The target was a TetR-family bacterial regulatory protein from Salinibacter.

Target sequence: MFTAIPLPMSVDDRQREEKRQRRRTIVDAAETVLDEKGRDAMTMADIADEAEVSRSLLYVYFENMADIVLAVTHRGFRAMRERFEAAAQQHDTGRAQIRAVGDAYVRFSREKPTLFRLVAQFESRAADPDESSERVRRCLAEADRGLQVISTAIRAGIDDGSIRQDLDPRQTAVTLWGATHGLIQLAANKGGGLEKRYNLDPGSLLNNGLDLLGRALADQDGS

Starting binder sequence: SQEELQEDVAKDGISAMRRAKTPEEFAAAHEAAKKAVREHKGLTEAQKQEFIDLLQLFYEQNQ

Co-folded model of the target and the binder:
Amino acid sequence: MFTAIPLPMSVDDRQREEKRQRRRTIVDAAETVLDEKGRDAMTMADIADEAEVSRSLLYVYFENMADIVLAVTHRGFRAMRERFEAAAQQHDTGRAQIRAVGDAYVRFSREKPTLFRLVAQFESRAADPDESSERVRRCLAEADRGLQVISTAIRAGIDDGSIRQDLDPRQTAVTLWGATHGLIQLAANKGGGLEKRYNLDPGSLLNNGLDLLGRALADQDGS
Amino acid sequence: SQEELQEDVAKDGISAMRRAKTPEEFAAAHEAAKKAVREHKGLTEAQKQEFIDLLQLFYEQNQ
């Protein structure tokens, strides 16, 4: 009886896998340090210590601190996009898909607060991807894919009648993202004060906000 | 510190290689970076070999 002989990996395949593994280890370390110290206090030495590598080895894989922070930010955009896709896939109408994505965004902010903060703080001053670094362009590409999940669901809801016909899908997707983001930031940054001063539960604030946005998507304004 | 200064030599070599725009410039920057490490007066022979290995790793991964 013959046993299967595994195909050998080439030297180039092992080198590419090693590069991916080392980059992943460094990005994991950076996320951990960000969780513990925040962006302002994090140093290259902190990341090297956490990853158990020399600082010189970091520069083989990343140009500087900003490059590493962008790599963690890219992970944040990708994780968010993947969560949006999974949430939307669970529902048959465009409006139900939008609510599920909103709920997924709220959960992302709670489960991955460091990644959420990096995504939220991400700014690109260049509108043209050719003027941005490759890592900025990769962040923008994942952000665009995440937004496309939302705009696709709005288009689907217009087509299936669950969302009002008079909305532009892209503009509405950006509006919903901004509105939901503002509610999440308000709950995170002012929730204790709102609860104490006005007896408003932060979780109810988010649920009420997403419910209002969902109702607005179905209603046609007769003005 | 002396360790930070010595690590700066490898960082400077890698930065020069990143700025190369052609394969010929990349190869030349690699050789120049190794030469700078070999001629460095503050590095031990073990440190020189370590930094040459890092420069070689970067070269191989970015061809």
């Amino acid at each position: 009886m013959f046993t299967a002989i595994p195909l050998p990996m080439s030297v180039d395949d092992r080198q590419r896998e090693e590069k991916r593994q080392r980059r992943r280890t460094i990005v994991d370390a950076a996320e951990t340090v960000l969780d513990e110290k925040g962006r302002d206090a994090m140093t290259m030495a902190d990341i090297a210590d956490e990853a158990e590598v020399s600082r010189s080895l970091l520069y083989v894989y990343f140009e500087n601190m900003a490059d590493i922070v962008l790599a963690v930010t890219h992970r944040g955009f990708r994780a968010m996009r993947e969560r949006f896709e999974a949430a939307a896939q669970q529902h048959d109408t465009g409006r139900a898909q939008i609510r599920a994505v909103g709920d997924a965004y709220v959960r992302f902010s709670r489960e991955k607060p460091t990644l959420f903060r990096l995504v939220a703080q991400f700014e690109s001053r260049a509108a043209d991807p050719d003027e941005s670094s490759e890592r900025v362009r990769r962040c923008l590409a994942e952000a665009d894919r995440g937004l496309q999940v939302i705009s696709t669901a709005i288009r689907a809801g217009i087509d299936d009648g669950s969302i009002r016909q008079d909305l532009d899908p892209r503009q509405t997707a950006v509006t919903l993202w901004g509105a939901t983001h503002g509610l999440i930031q308000l709950a995170a940054n002012k929730g204790g004060g709102l609860e104490k001063r006005y007896n408003l539960d932060p979780g109810s604030l988010l649920n009420n906000g997403l419910d209002l946005l969902g109702r607005a998507l179905a209603d046609q304004d007769g003005s | 510190s002396q360790e930070e200064l010595q690590e700066d030599v490898a960082k400077d070599g890698i930065s020069a290689m990143r700025r190369a725009k052609t394969p010929e410039e990349f190869a030349a920057a690699h050789e120049a970076a190794k030469k700078a490490v070999r001629e460095h007066k503050g590095l031990t022979e073990a440190q020189k070999q370590e930094f040459i290995d890092l420069l070689q790793l970067f070269y191989e991964q970015n061809q």

All structures and effects on binding described here were computed predictions, and none was measured.

## Mutant 1: Glu60 to Asn

Changing the binder's Glu60 to Asn made predicted binding stronger than in the starting design. This helix 3 position only grazed target Gln15 with either side chain, so the contacts did not explain the gain, though removing a negative charge may have played a part. The mutant became the running best.

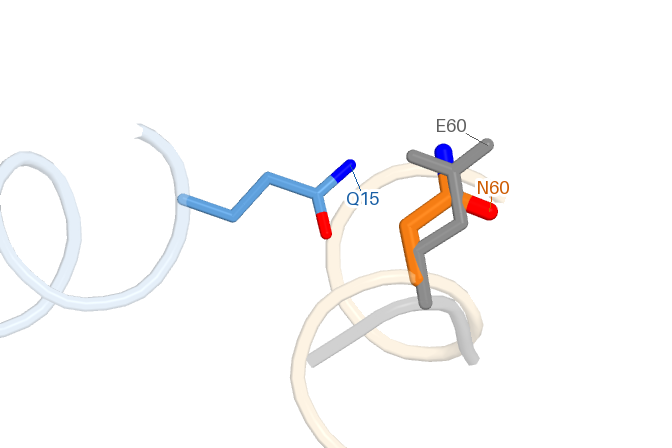
Glu60 to Asn, with the old side chain in gray, the new one in orange and target Gln15 in blue. Dashes in these pictures mark polar contacts in a single prediction; the text follows the consensus of the predictions, so the two can differ.

## Mutant 2: Leu54 to Trp

Checked in silico, Leu54 to Trp looked like a major downgrade for the binder. From helix 3, the leucine had rested against target Ser56, Leu57 and Val60, whereas the mutant could not be placed reliably on the target. The indole was probably too bulky for that space, and the leucine stayed.

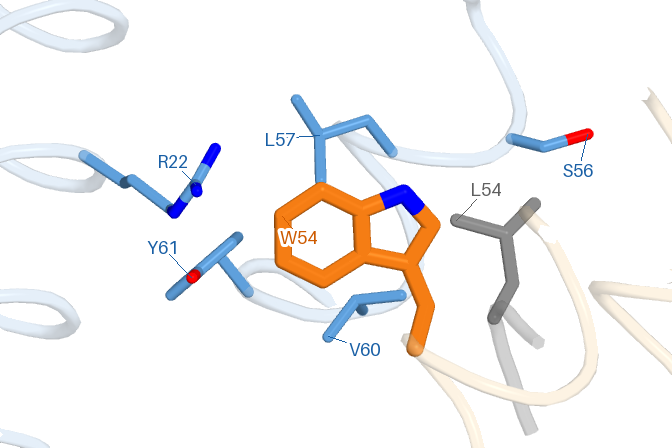
Leu54 to Trp, with target Arg22, Ser56, Leu57, Val60 and Tyr61.

## Mutant 3: Arg18 to Asn

Due to Arg18 to Asn in binder helix 1, the modelled interaction was severely undermined. The arginine had hydrogen-bonded to the backbone of target Tyr59 and Val60 while lying against Glu63. With asparagine, no dependable binding arrangement emerged. Its amide can donate hydrogen bonds too, but the side chain was presumably too short to deliver them.

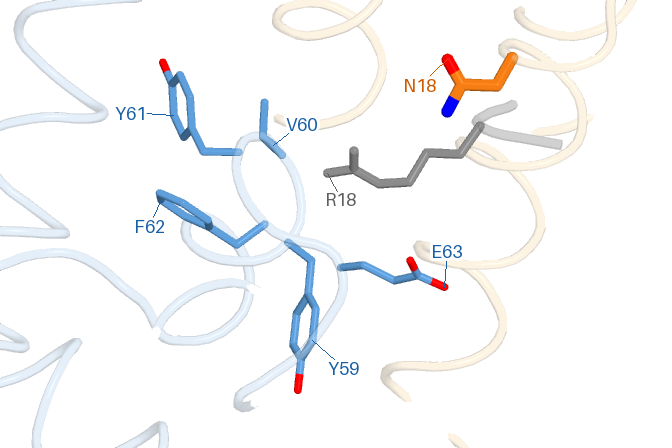
Arg18 to Asn, with the target stretch from Tyr59 through Glu63.

## Mutant 4: Arg18 to Tyr

Arg18 to Tyr made predicted binding far weaker than in the running best. The binder's placement became uncertain, leaving no new contacts to interpret. Tyrosine offered more length than asparagine, but a rigid ring with one hydroxyl was apparently no substitute for a guanidinium group bonding to the target backbone.

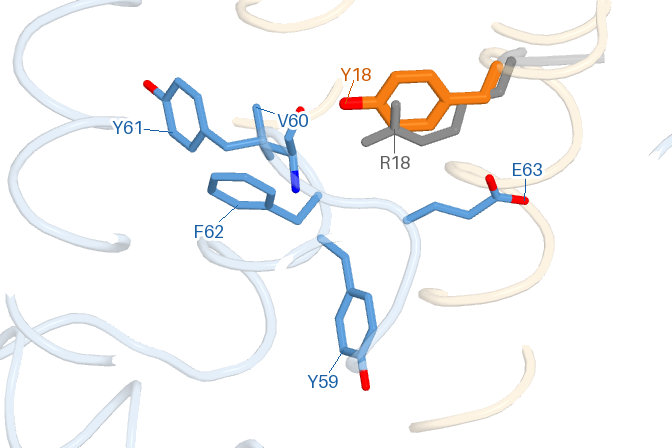
Arg18 to Tyr, laid onto the earlier design's pose beside target Tyr59, Val60 and Glu63.

## Mutant 5: Arg18 to Ile

In silico, Arg18 to Ile looked like a steep downgrade. The binder again lacked a convincing position on the target. An isoleucine side chain cannot hydrogen-bond to the backbone of target Tyr59 and Val60 or complement the charge of Glu63, which likely accounted for the loss. The running best kept its arginine.

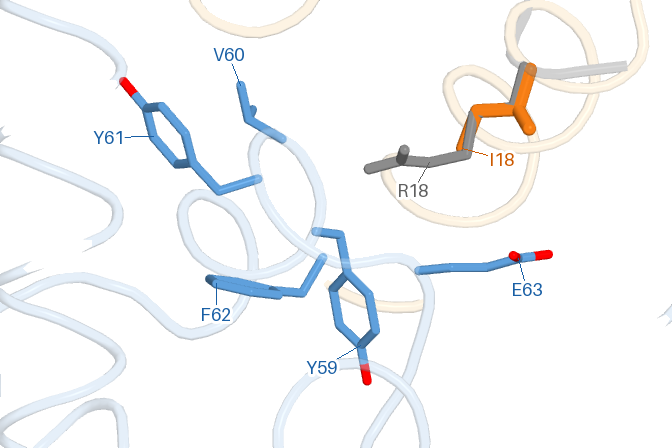
Arg18 to Ile, superimposed on the earlier design's pose with target Tyr59 through Glu63.

## Mutant 6: Ile14 to Leu

With Ile14 to Leu in binder helix 1, the predicted interaction was reinforced. Both side chains sat against target Tyr59 and Val60, so the gain came without a new partner. Leucine branches farther from the backbone and generally suits a helix better, and either property may have improved the fit. The replacement joined Asn60 in the running best.

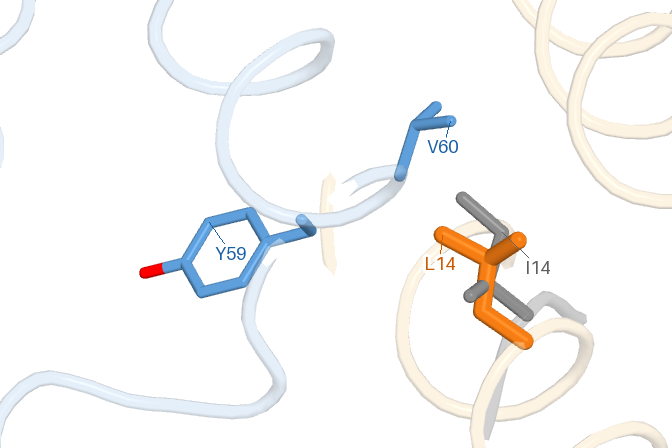
Ile14 to Leu, with target Tyr59 and Val60.

## Mutant 7: Lys11 to Arg

Lys11 to Arg made essentially no difference to computed binding. At this position in binder helix 1, arginine leaned on target Tyr59 just as lysine had. The two long, positively charged side chains seemed interchangeable beside the aromatic ring, and the lysine was retained.

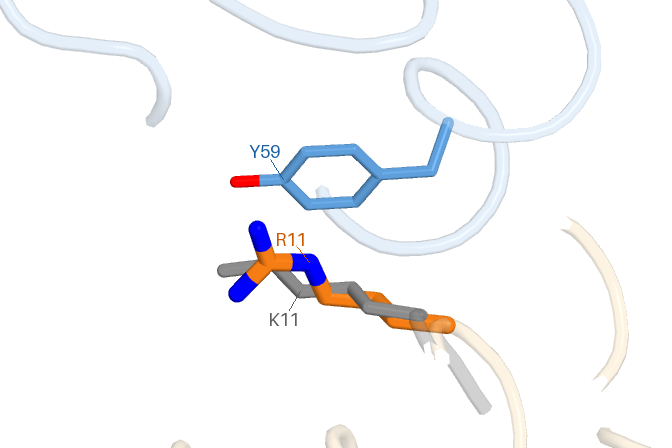
Lys11 to Arg, beside target Tyr59.

## Mutant 8: Asn62 to Ile

A computational check of Asn62 to Ile pointed to a large downgrade. The asparagine, in the binder's C-terminal loop, had hydrogen-bonded to target Lys19 in the running best, while isoleucine found no lasting contact. Binder Phe51 newly touched target Ser56, but this evidently did not compensate. The loop position appeared to need a polar partner for the lysine, and Asn62 stayed.

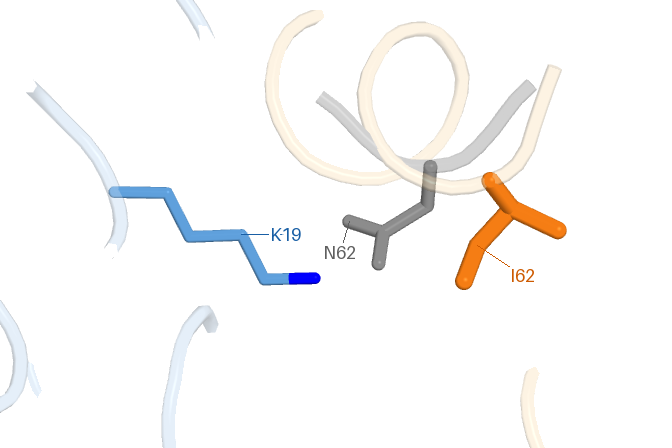
Asn62 to Ile, with target Lys19.

## Mutant 9: Lys11 to Met

Owing to Lys11 to Met, the modelled interaction was badly undermined. The binder's methionine still lay against target Tyr59, so the contacts alone did not explain the drop. Since arginine had been tolerated, positive charge may have mattered, perhaps through attraction to the tyrosine ring. The replacement was dropped.

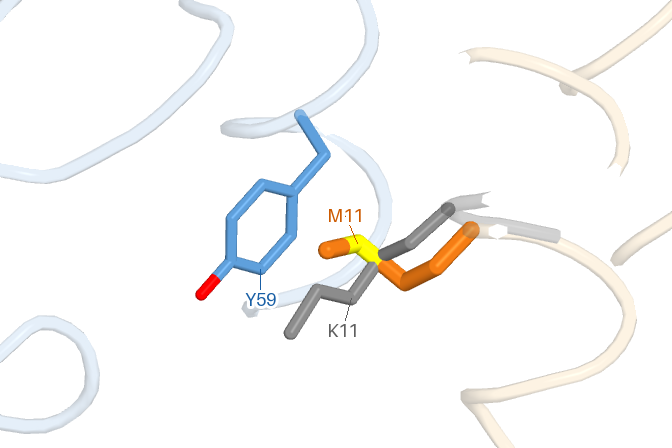
Lys11 to Met, next to target Tyr59.

## Mutant 10: Gln61 to Asp

Gln61 to Asp in binder helix 3 made expected binding much weaker. Glutamine had nestled against target Lys19 and Tyr61 and hydrogen-bonded to that tyrosine. Aspartate still touched Lys19, adding a backbone hydrogen bond to it and a salt bridge with target Arg22, but lost its contacts with Tyr61. The new bonds seemed a poor trade for the tyrosine, and the running best was unchanged.

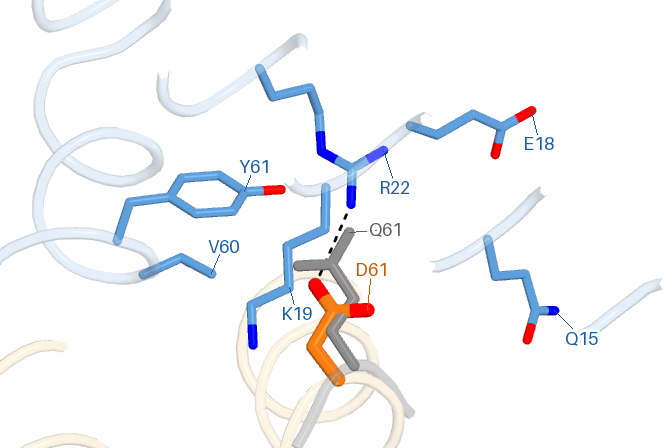
Gln61 to Asp, among target residues including Lys19, Arg22 and Tyr61.

## Mutant 11: Arg18 to Val

Evaluated in silico, Arg18 to Val looked like a severe downgrade for the binder. No trustworthy complex emerged. Short and nonpolar, valine had no means of reproducing the arginine's bonds to the backbone of target Tyr59 and Val60. Together with the other replacements here, this suggested a need for both reach and hydrogen-bond donors, so Arg18 remained.

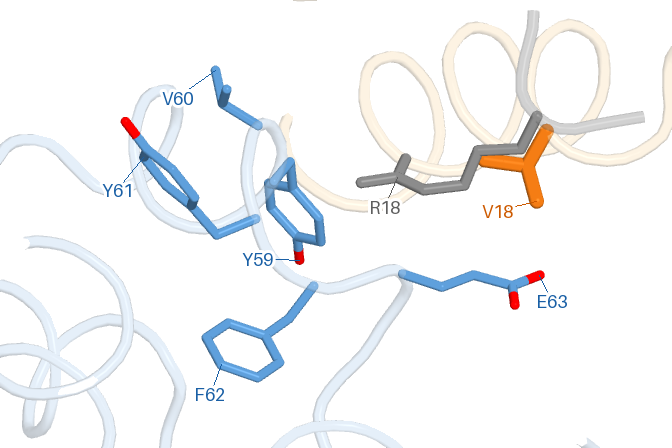
Arg18 to Val, with target Tyr59, Val60, Tyr61, Phe62 and Glu63.

## Mutant 12: Gln61 to Leu

As a result of Gln61 to Leu, the predicted interaction was undermined. The binder's leucine preserved the packing against target Lys19 and Tyr61 and gained a backbone hydrogen bond to Lys19, but the hydrogen bond to Tyr61 disappeared. Staying in touch with the ring may have been why it cost less than aspartate. It was not carried forward.

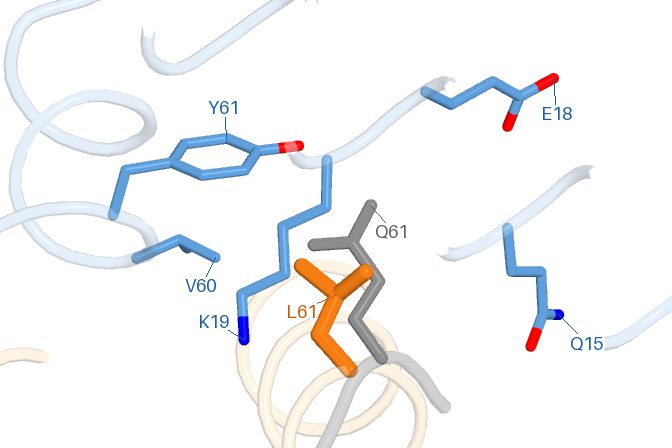
Gln61 to Leu, with target Gln15, Glu18, Lys19, Val60 and Tyr61.

## Mutant 13: Leu54 to Phe

Leu54 to Phe made modelled binding far weaker. Phenylalanine met the same target residues as the binder's leucine had, Ser56, Leu57 and Val60, so no missing partner accounted for the result. Taken with tryptophan, it implied that this patch accommodated a compact aliphatic side chain better than an aromatic ring. Leu54 was kept.

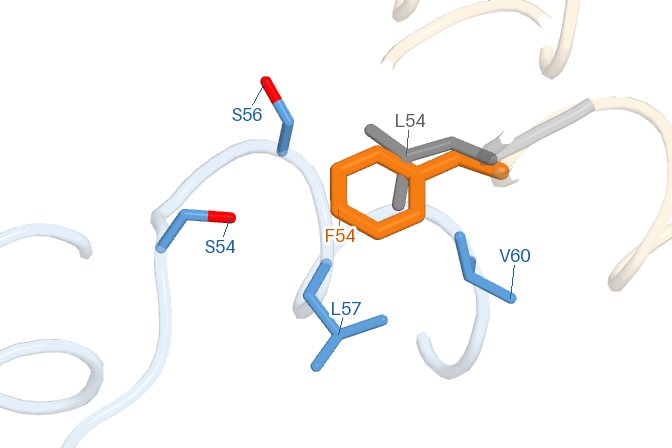
Leu54 to Phe, with target Ser54, Ser56, Leu57 and Val60.

## Mutant 14: Glu3 to Ile

When checked computationally, Glu3 to Ile looked like a sharp downgrade. Near the start of binder helix 1, the glutamate had formed a salt bridge with target Arg55 in the running best, and isoleucine made no consistent contact in its place. Losing the charge pair was the likely cause, and the glutamate stayed.

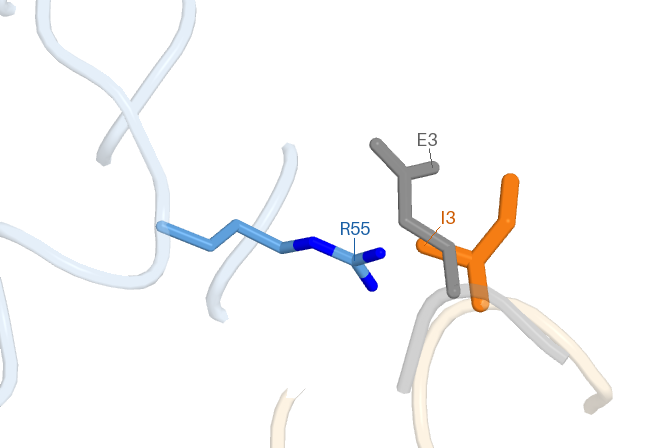
Glu3 to Ile, with target Arg55.

## Mutant 15: Gln61 to Met

Due to Gln61 to Met, the computed interaction was weakened. Methionine settled against target Lys19, Val60 and Tyr61 without hydrogen-bonding to the tyrosine, and binder Asn62 also lost its bond to Lys19. All three replacements of Gln61 had given up the Tyr61 hydrogen bond, which suggested that packing could not stand in for it. Glutamine remained in the running best.

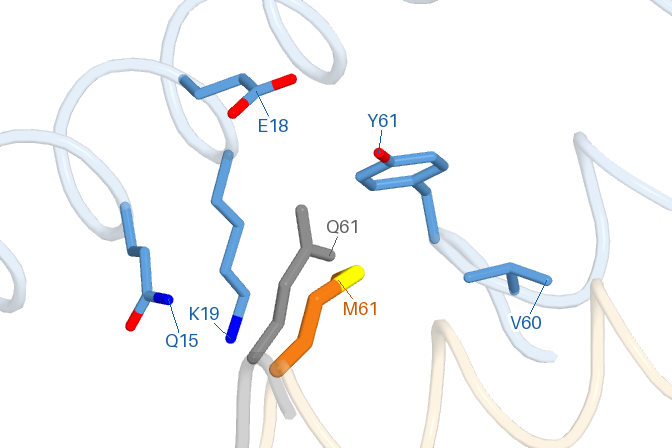
Gln61 to Met, among target residues including Lys19, Val60 and Tyr61.

## Mutant 16: Glu7 to Arg

Glu7 to Arg in binder helix 1 made predicted binding much weaker. A salt bridge with target Arg55 gave way to a hydrogen bond with target Ser56. Reversing the charge probably turned attraction to Arg55 into repulsion, which the new bond could not offset. The replacement was set aside.

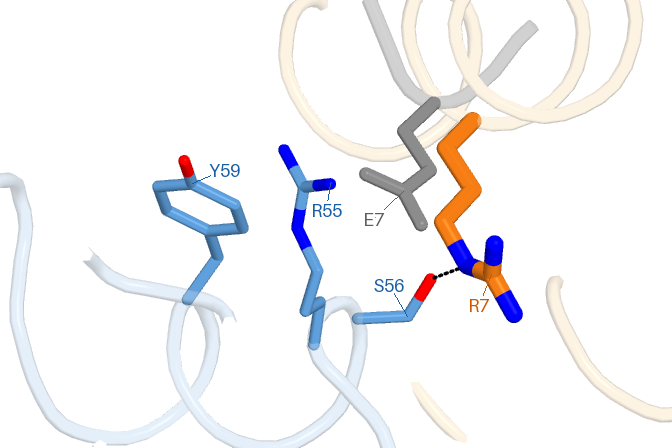
Glu7 to Arg, with target Arg55, Ser56 and Tyr59.

## Mutant 17: Ala10 to Leu

Checked in silico, Ala10 to Leu looked like an upgrade for the binder. The alanine in helix 1 had made no stable contact with the target, whereas leucine reached across to target Ser56. The longer side chain plausibly filled unused space at the interface. Leu10 entered the running best alongside Leu14 and Asn60.

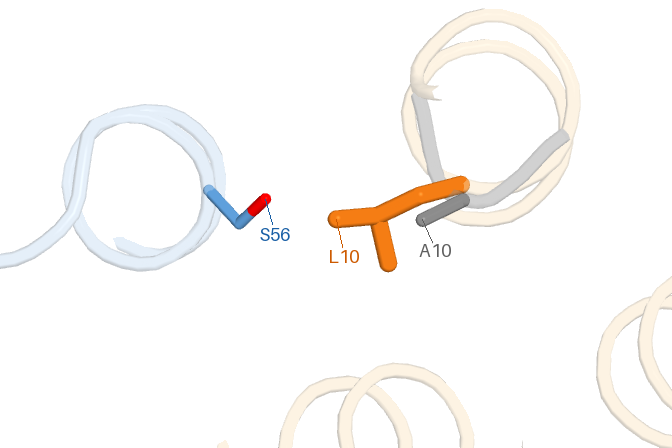
Ala10 to Leu, beside target Ser56.

## Mutant 18: Lys11 to Arg, beside Leu10

With Lys11 to Arg, now in the binder carrying Leu10, the predicted interaction was largely undisturbed. Either residue rested on target Tyr59, again consistent with a position that accepted both long, positively charged side chains. The lysine was kept.

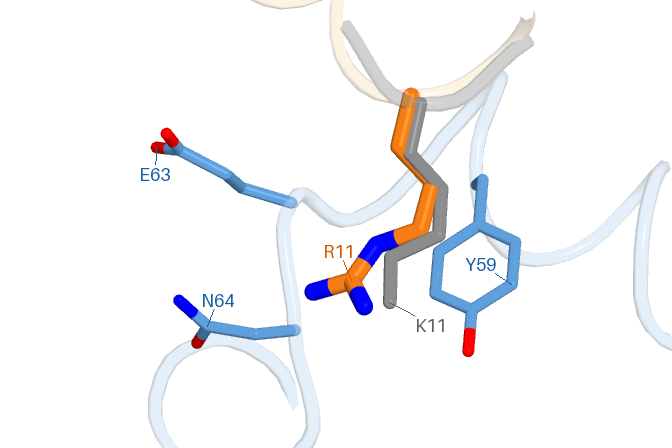
Lys11 to Arg, with target Tyr59, Glu63 and Asn64.

## The best design and what the target favored

The best design overall combined Ala10 to Leu, Ile14 to Leu and Glu60 to Asn. It ranked far above the start in predicted binding, and its interface was modelled with confidence.

Best binder sequence: SQEELQEDVLKDGLSAMRRAKTPEEFAAAHEAAKKAVREHKGLTEAQKQEFIDLLQLFYNQNQ

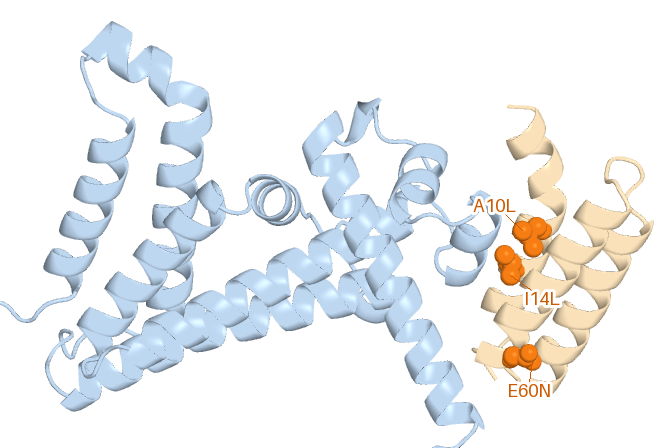
The whole final complex, with the target in pale blue, the binder in pale orange and the side chains that differ from the start as orange spheres.

On binder helix 1, the predictions favored acidic residues at positions 3 and 7 to pair with target Arg55, and lysine or arginine at 11 against target Tyr59. Leucine was preferred at 10, against target Ser56, and at 14, which in the best design contacted Tyr59 but no longer Val60. Position 18 called for arginine, bonding to the backbone of target Tyr59 and Val60, and every alternative tried there was very costly.

On binder helix 3, they favored leucine at 54 against target Ser56, Leu57 and Val60. The binder's own Leu57 and Phe58 also covered Val60, though neither was varied. Toward the C-terminus, neutral amides fared best: Gln61 hydrogen-bonding to target Tyr61, Asn62 to target Lys19, and Asn60 for reasons that remained unclear.

The predictions argued against aromatic bulk at binder position 54, removing the charge at 3, 11 or 18, reversing it at 7, and trading the amides at 61 and 62 for hydrophobic side chains or, at 61, a short acid. The modelled gains came from modest replacements that left these charge pairs and side-chain hydrogen bonds in place.